# Reshaping a minibinder against HPr, swap by swap

The starting design is a 69-residue, three-helix minibinder set against the phosphocarrier protein HPr from Eubacteriales. Every structure and outcome here is computed rather than measured, with rankings reflecting how a structure prediction model judges each variant's interface.

Target sequence: MKQFEFALQNEHGLHARPAGLFIQTCNKFQSAVSLYKADQKYNGKSMLGILKMAASKGDVIRVEVEGTDESDAIAEIKVLIHSNFGE

Starting design: SSEAEEEAEYARDEAAIDRLVAEARRLQRAGRTREERRVIRRIWRKARKHVPAVTLRTVEEMLEMIFLQ

In silico complex, binder last:
Amino acid sequence: MKQFEFALQNEHGLHARPAGLFIQTCNKFQSAVSLYKADQKYNGKSMLGILKMAASKGDVIRVEVEGTDESDAIAEIKVLIHSNFGE
Amino acid sequence: SSEAEEEAEYARDEAAIDRLVAEARRLQRAGRTREERRVIRRIWRKARKHVPAVTLRTVEEMLEMIFLQ
């Protein structure tokens, strides 16, 4: 299991294109992806999970990745997050 | 209880939405735009029950970004 924590920088949160790019990235991997915000767990591969998380700028989110390809998955997720989801 | 009912509905809708997302992507790749849009509307109707009202426009934008490009 690998994990990574970040503060969301996107002005409009994960409610638009960032959420779609995140799901697209996660779906490339077999590993399970969990997102934690305010001690609540959300499925990072679930459209409904990300939408219900309703992350806004400044929210601290922890990404948890577990599976046979977890190292590749967390590396690519970090690249996406550090690029502010291409914004 | 009300909390247990909400959790059960969320789980059912989450599974249904995941299937609809996969269907919409298949239709998009096949160029079946009218069918894809109907599936996207079904996704939105299920998702809006579980998303704070402040994010409703964002849900529609995200779905269009993923499936209508």
């Amino acid at each position: 299991m690998k994990q990574f924590e970040f503060a969301l920088q996107n002005e409009h949160g994960l409610h638009a294109r960032p959420a779609g790019l995140f799901i697209q990235t996660c779906n490339k991997f077999q590993s399970a992806v969990s997102l934690y915000k305010a001690d609540q767990k959300y499925n990072g591969k679930s459209m409904l999970g990300i939408l219900k998380m309703a992350a806004s700028k400044g929210d601290v989110i922890r990404v948890e990745v577990e599976g046979t390809d977890e190292s590749d998955a967390i590396a690519e997720i970090k690249v996406l997050i550090h690029s502010n989801f291409g914004e | 209880s009300s909390e247990a009912e909400e959790e059960a509905e969320y789980a059912r809708d989450e599974a249904a939405i995941d299937r609809l997302v996969a269907e919409a992507r298949r239709l998009q790749r096949a160029g079946r735009t009218r069918e894809e849009r109907r599936v996207i509307r079904r996704i939105w109707r299920k998702a809006r029950k579980h998303v704070p009202a402040v994010t409703l426009r964002t849900v529609e934008e995200m779905l269009e970004m993923i499936f209508l490009q």

The binder sits over a short HPr helix carrying the hydrophobic residues Met47, Leu48 and Leu51. Its first helix lays Tyr10, Ile17 and Val21 along this patch, and its Glu14 hydrogen-bonds to HPr Ser46. From the binder's third helix, Met62, Leu63 and Ile66 gather around HPr Met47, while Met65 reaches Ala16 and Arg17 on a neighboring HPr helix.

Each step modifies the best design so far, the incumbent. Below, target residues are marked as HPr's, and all others belong to the binder.

## 1. Ala47Ser

Ala47, in the second helix, just grazes HPr Leu48 and Leu51. With serine here the design ranks worse, and the swap is dropped. The model cannot place the variant reliably. A hydroxyl may be a poor fit in greasy surroundings that offer it no partner.

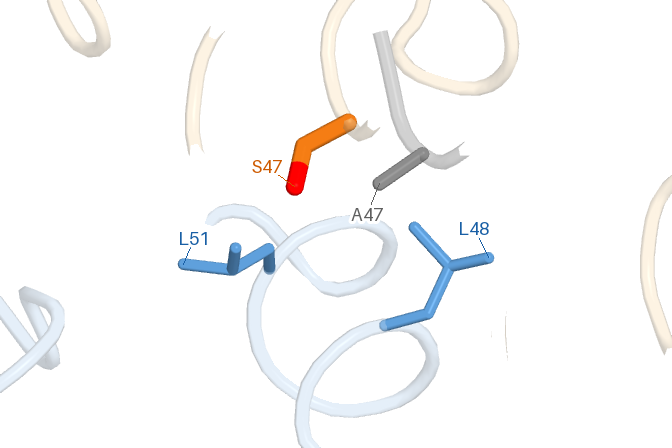
Ala47Ser beside HPr Leu48 and Leu51, with the old side chain in gray, the new one in orange and target residues in blue. These views use one predicted model apiece and draw its polar contacts as dashes; some don't hold up in repeat predictions, and the text doesn't count them.

## 2. Tyr10Trp and Met62Lys

Tyr10 rests against HPr Leu48 and Lys52, and Met62 against HPr Ala16, Met47 and Leu51. The double swap ranks far worse and is discarded. No dependable binding pose emerges. Burying lysine's charge in a hydrophobic patch is a likely cost, though the bulkier tryptophan could also contribute.

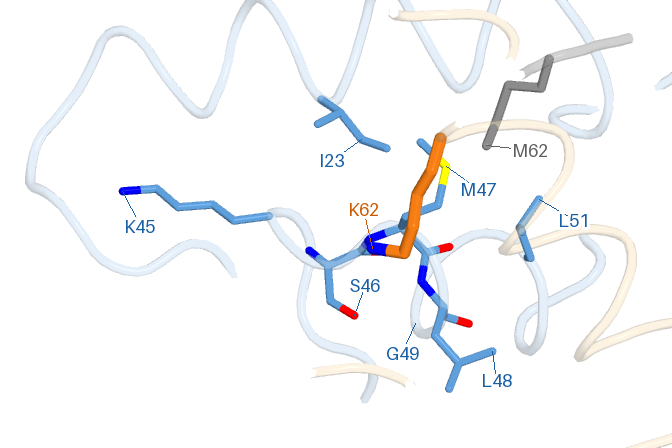
Met62Lys, with the variant laid onto the earlier pose, near HPr Ile23, Met47, Leu48 and Leu51.

## 3. Tyr10Leu and Ala47Glu

This step replaces the aromatic ring lying on HPr Leu48 and Lys52, along with the alanine beside HPr Leu48 and Leu51. It ranks far worse, so the starting design stays. The binder's placement is again uncertain. Glutamate may suit the nearby leucines even less than serine does, but its effect cannot be separated from the loss of tyrosine.

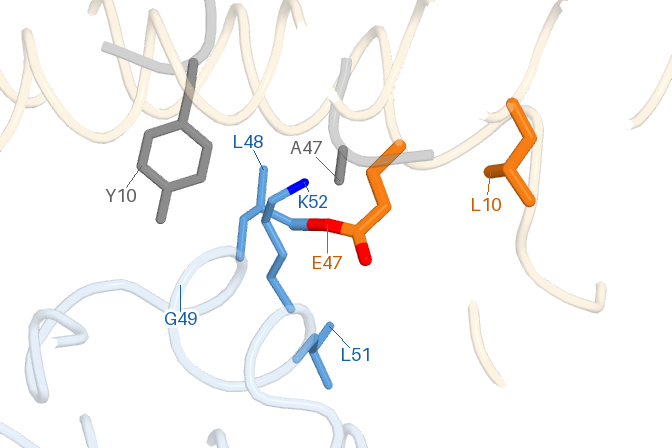
Ala47Glu and Tyr10Leu with HPr Leu48, Gly49, Leu51 and Lys52.

## 4. Asp18Asn

Asp18, in the first helix, only brushes HPr Ser46 and Met47. Its neutral counterpart ranks about the same and is not kept. Asparagine lightly touches HPr Lys45 and Met47, and the pose shifts. Arg25 gains a hydrogen bond to HPr Gln24 and contact with HPr Gly20 and Leu21, while Glu14 leaves HPr Leu48 and Met62 leaves HPr Leu51. These changes may offset each other.

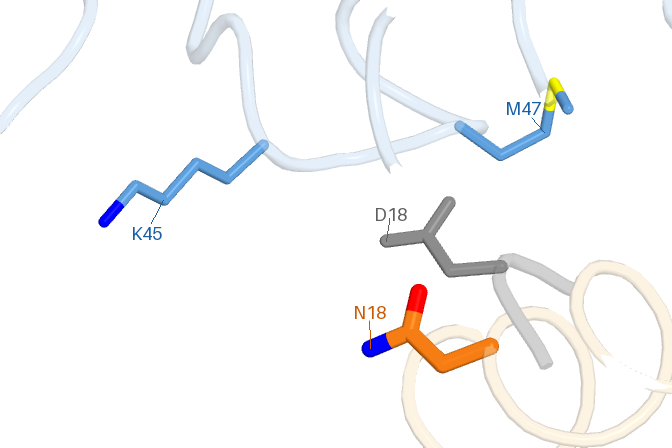
Asp18Asn near HPr Lys45 and Met47, with the old binder laid onto the new pose.

## 5. Ile40Ala

Ile40 lies in the second helix and has no consistent contact with HPr. Trimmed to alanine, it gives a design that ranks better and becomes the incumbent.

Alanine makes no steady contact either, but the binder repositions. Tyr10 hydrogen-bonds to the backbone of HPr Gly49, Thr55 meets HPr Leu51, and Glu64 meets HPr Arg17. Meanwhile, Glu14 parts from HPr Leu48, and Met62 from HPr Ala16 and Leu51. The benefit looks indirect, perhaps arising from how the binder's helices settle together.

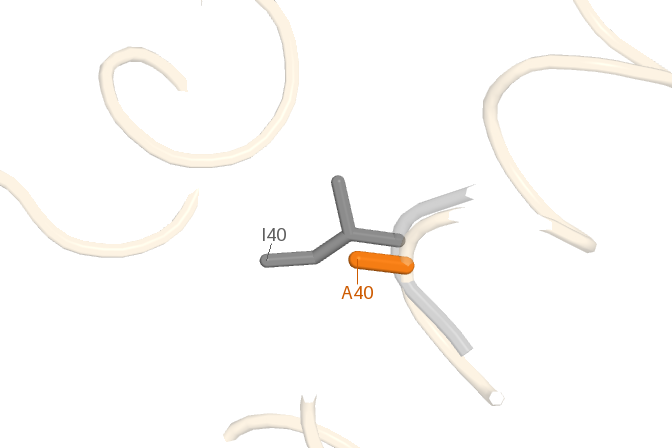
Ile40Ala, with no HPr residue close enough to be drawn.

## 6. Met65Ala

In the incumbent's pose, Met65 lies against HPr Ala16, Ala19, Met47 and Leu51. Cutting it back leaves the ranking essentially unchanged, and methionine stays. Alanine still reaches HPr Ala16 and Met47, while Glu14 regains HPr Leu48 and Met62 loses HPr Met47. In this arrangement, the long side chain seems dispensable.

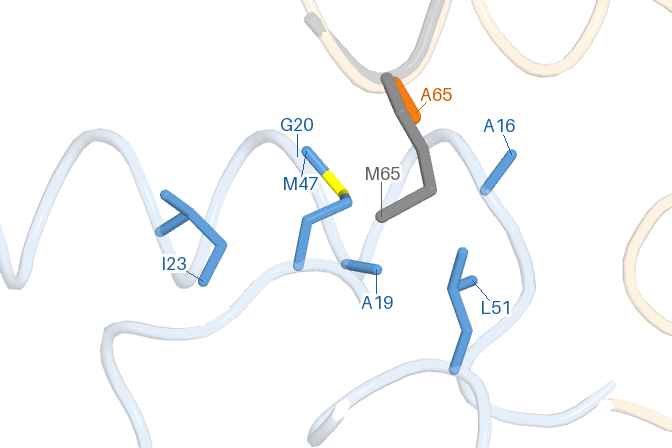
Met65Ala among HPr residues including Ala16, Ala19, Met47 and Leu51.

## 7. Asp18Glu and Val21Ile

Asp18 now has no lasting hold on the target, and Val21 leans on HPr Met47. Each swap adds one carbon. Together they rank better, and both are carried forward.

Glu18 hydrogen-bonds to the backbone of HPr Met47, Ile21 keeps the packing against that residue, and Ile43 joins in from the second helix. Extra reach plausibly helps the binder enclose the methionine, though this step cannot say which swap matters.

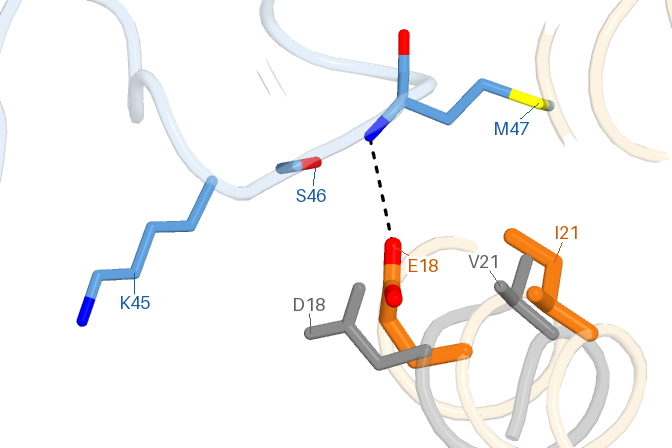
Asp18Glu and Val21Ile beside HPr Lys45, Ser46 and Met47.

## 8. Ile17Leu

Ile17, in the first helix, contacts HPr Leu48. Leucine is the same size but branches farther from the backbone. The variant ranks far better and takes over as incumbent.

Leu17 sits against HPr Met47, and the pose shifts. Val59 also meets HPr Met47, Val54 finds HPr Leu51, and Met62 returns to HPr Ala16. Tyr10 gives up its hydrogen bond to HPr Gly49, while Thr55 and Leu56 leave HPr Leu51. Since hydrophobicity hardly changes, the likely explanation is shape, with leucine letting the whole interface seat differently.

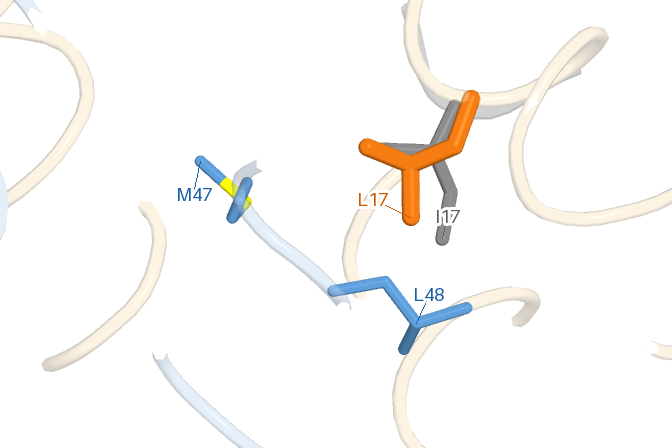
Ile17Leu next to HPr Met47 and Leu48.

## 9. Ile66Val

Ile66, late in the third helix, covers HPr Gly20 and Ile23. With one carbon fewer the design ranks far worse, so isoleucine remains. Valine has no steady target contact, and HPr Met47 loses both the Glu18 hydrogen bond and its packing with Val59. Glycine offers no side chain to meet the binder halfway, so valine may simply be too short.

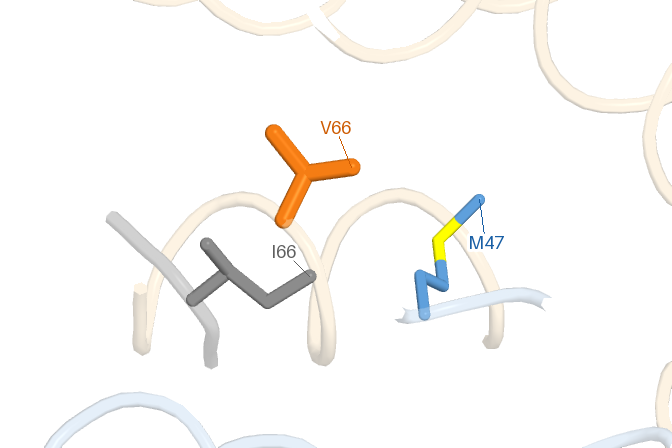
Ile66Val and HPr Met47, with the old binder laid onto the new pose.

## 10. Glu18Met

Glu18 hydrogen-bonds to the backbone of HPr Met47. Methionine ranks about level with it, and the incumbent stands. The new side chain only skims HPr Asn43 and Lys45, and Leu17 moves from HPr Met47 to HPr Leu48. The hydrogen bond apparently contributes less to predicted binding than its tidy appearance suggests.

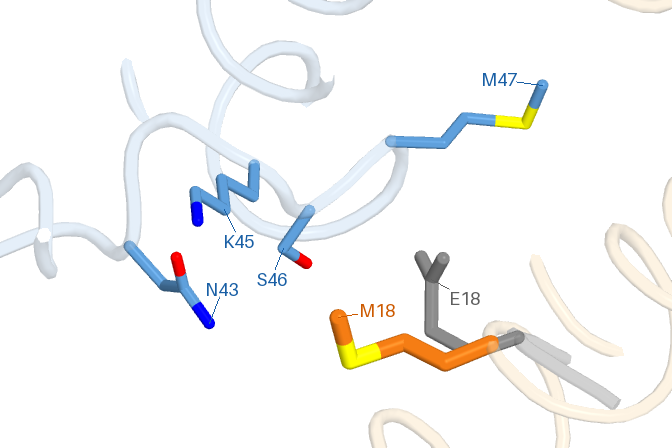
Glu18Met near HPr Asn43, Lys45, Ser46 and Met47.

## 11. Leu63Met

Leu63 presses on HPr Met47 from the third helix. Exchanging it for another hydrophobic residue, methionine, makes the design rank far worse, and leucine is retained. Met63 has no sustained contact with the target, although Leu17 picks up HPr Leu48. Branched leucine probably supplies a defined surface that a flexible, unbranched chain does not reproduce.

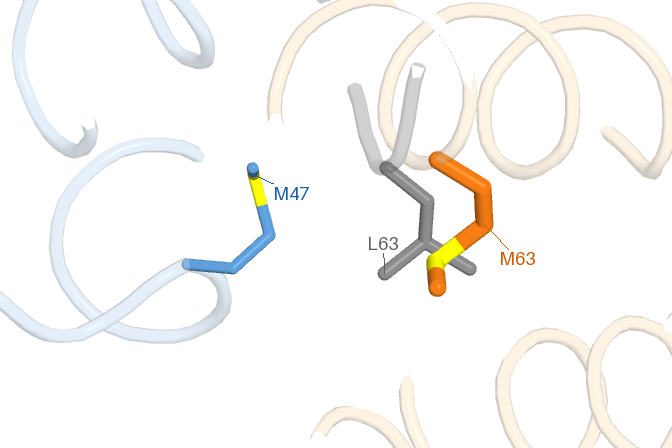
Leu63Met beside HPr Met47.

## 12. Ile43Gln and Leu68Arg

Ile43 touches HPr Met47, while Leu68, in the binder's tail, hydrogen-bonds through its backbone to HPr Gln24. The pair of swaps ranks far worse and is set aside. There is no trustworthy pose to inspect. Both replace hydrophobic side chains with polar ones, and either could disturb the interface or the binder's own packing.

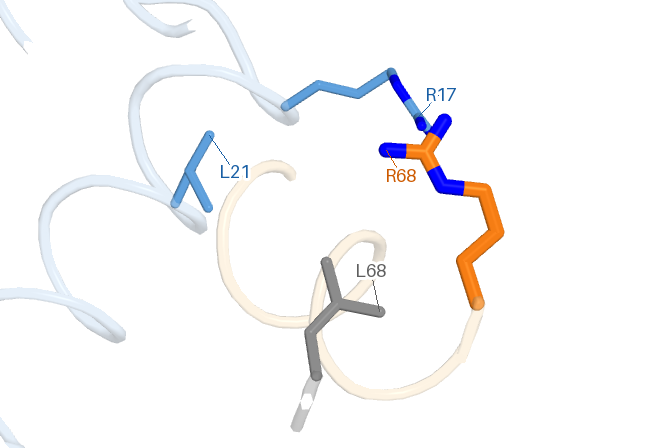
Leu68Arg near HPr Arg17 and Leu21, with the variant laid onto the earlier pose.

## 13. Met65His

Met65 now stretches across HPr Arg17, Gly20 and Leu21. Histidine ranks far worse, leaving the incumbent in place. Of those contacts, it keeps only HPr Arg17. Alanine is tolerated in step 6, but in a different pose, so either methionine matters more in its present setting or a rigid, polar ring is particularly awkward here.

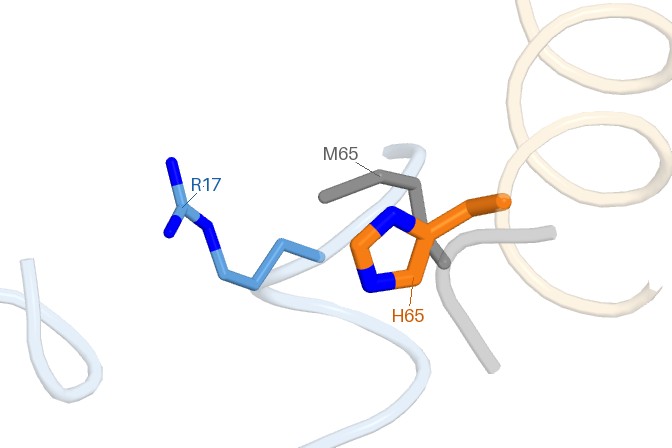
Met65His and HPr Arg17, with the old binder laid onto the new pose.

## 14. Ile21Val

Ile21 rests on HPr Met47, and this swap restores the starting residue. The ranking barely moves, and isoleucine stays. Valine makes only glancing contact with HPr Met47, Val59 loses its contact there, and Glu14 gains HPr Leu48. Taken with step 10, this suggests that neither swap from step 7 is individually essential in the current design.

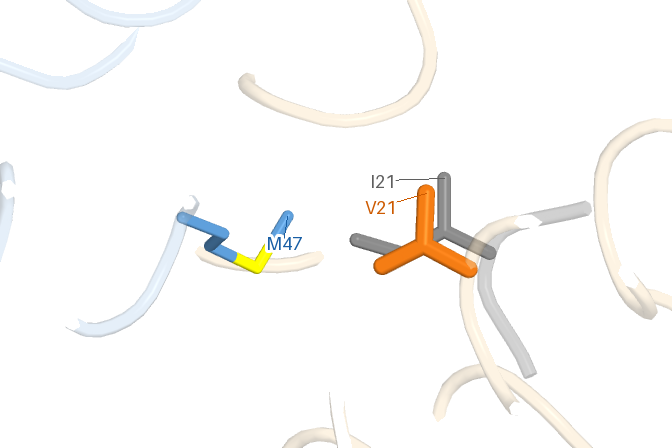
Ile21Val next to HPr Met47.

## 15. His50Phe

His50, at the end of the second helix, lies against HPr Leu48. The phenylalanine variant ranks far worse and is not adopted. Its ring still meets HPr Leu48, as Leu17 now does, while Val59 loses HPr Met47. Those same changes accompany neutral swaps, so the contacts do not explain the drop.

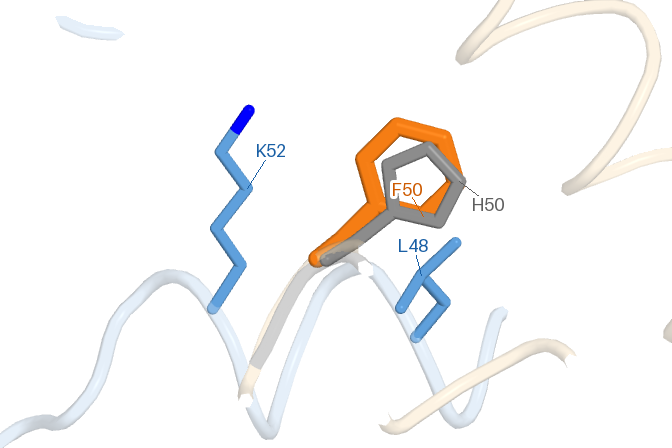
His50Phe beside HPr Leu48 and Lys52.

## 16. Met62Arg

Met62 bridges the two HPr helices, touching HPr Ala16, Ala19, Met47 and Leu51. With arginine the design ranks far worse, so methionine keeps its place. The model finds no convincing way to seat the variant. This single swap supports the suspicion from step 2 that the nonpolar site accommodates a positive charge poorly.

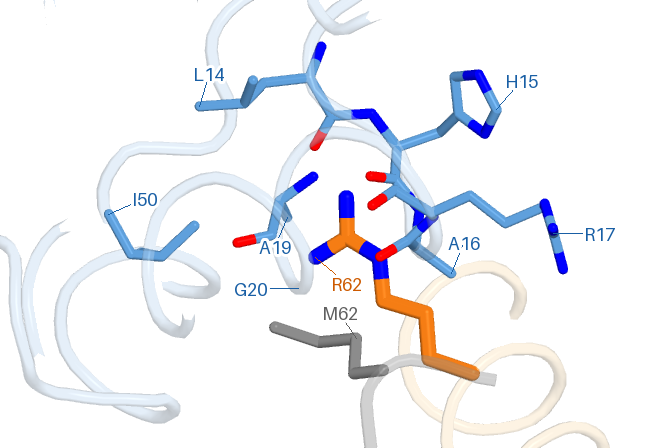
Met62Arg, with the variant laid onto the earlier pose, near HPr His15, Ala16, Ala19 and Ile50.

## 17. Glu14Asn

Glu14 sits against HPr Ser46 and hydrogen-bonds to it. Asparagine ranks about the same, and glutamate is kept. The shorter, neutral residue preserves the hydrogen bond and touches HPr Leu48, while Val59 slips off HPr Met47. A negative charge appears unnecessary for pairing with this serine.

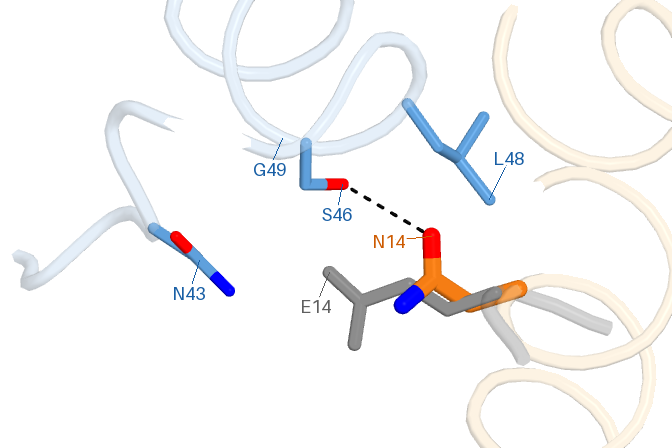
Glu14Asn with HPr Asn43, Ser46, Leu48 and Gly49.

## 18. Thr58Glu

Thr58, in the third helix, is just within reach of HPr Ala16 and Leu51. Glutamate makes no real difference to the ranking and is not carried forward. It settles against HPr Ala16, and Leu17 adds contact with HPr Leu48. At this peripheral position, the charge can probably stay exposed to water.

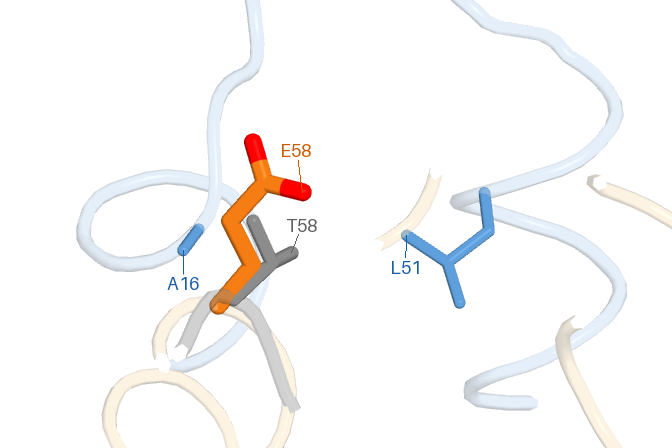
Thr58Glu near HPr Ala16 and Leu51.

## The final design

The best design is the incumbent from step 8, carrying Ile17Leu, Asp18Glu, Val21Ile and Ile40Ala. It ranks far better than the start, and its interface is predicted with confidence.

Final sequence: SSEAEEEAEYARDEAALERLIAEARRLQRAGRTREERRVARRIWRKARKHVPAVTLRTVEEMLEMIFLQ

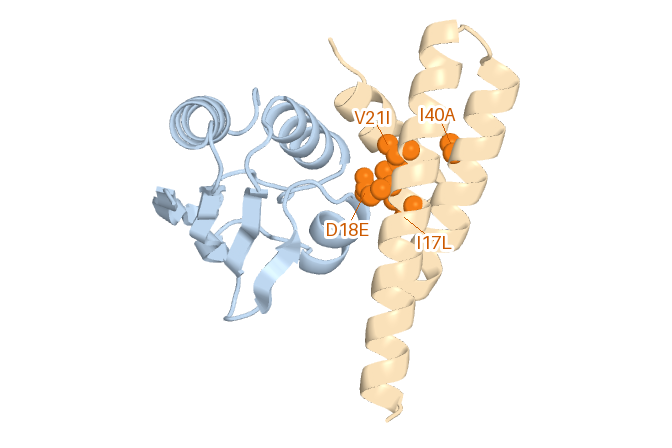
The whole final complex, with HPr in pale blue, the binder in pale orange and side chains that differ from the start as orange spheres.

## What HPr wants from a binder

The predictions favor a closely fitted hydrophobic pocket around HPr Met47, built from Leu17, Ile21, Ile43, Val59, Met62 and Leu63. Shape counts: leucine is strongly preferred to isoleucine at position 17 and to methionine at 63, although position 21 accepts valine or isoleucine. Away from the interface, alanine is favored over isoleucine at 40.

Flanking the pocket, the model prefers nonpolar side chains with enough reach, Met65 and Ile66, over the surface around HPr Gly20. Tyr10, His50, Val51 and Val54 cover the patch formed by HPr Leu48, Leu51 and Lys52. The polar rim is more forgiving. Glutamate or asparagine at 14 can hydrogen-bond to HPr Ser46, and positions 18 and 58 tolerate charged or neutral residues.

For predicted binding, the changes to avoid are a positive charge at binder position 62, a polar replacement for Ala47, a shorter side chain at 66, histidine at 65 and phenylalanine at 50. A hydrophobic side chain alone is not enough on this target, where the predictions favor the length and branching that fit each site.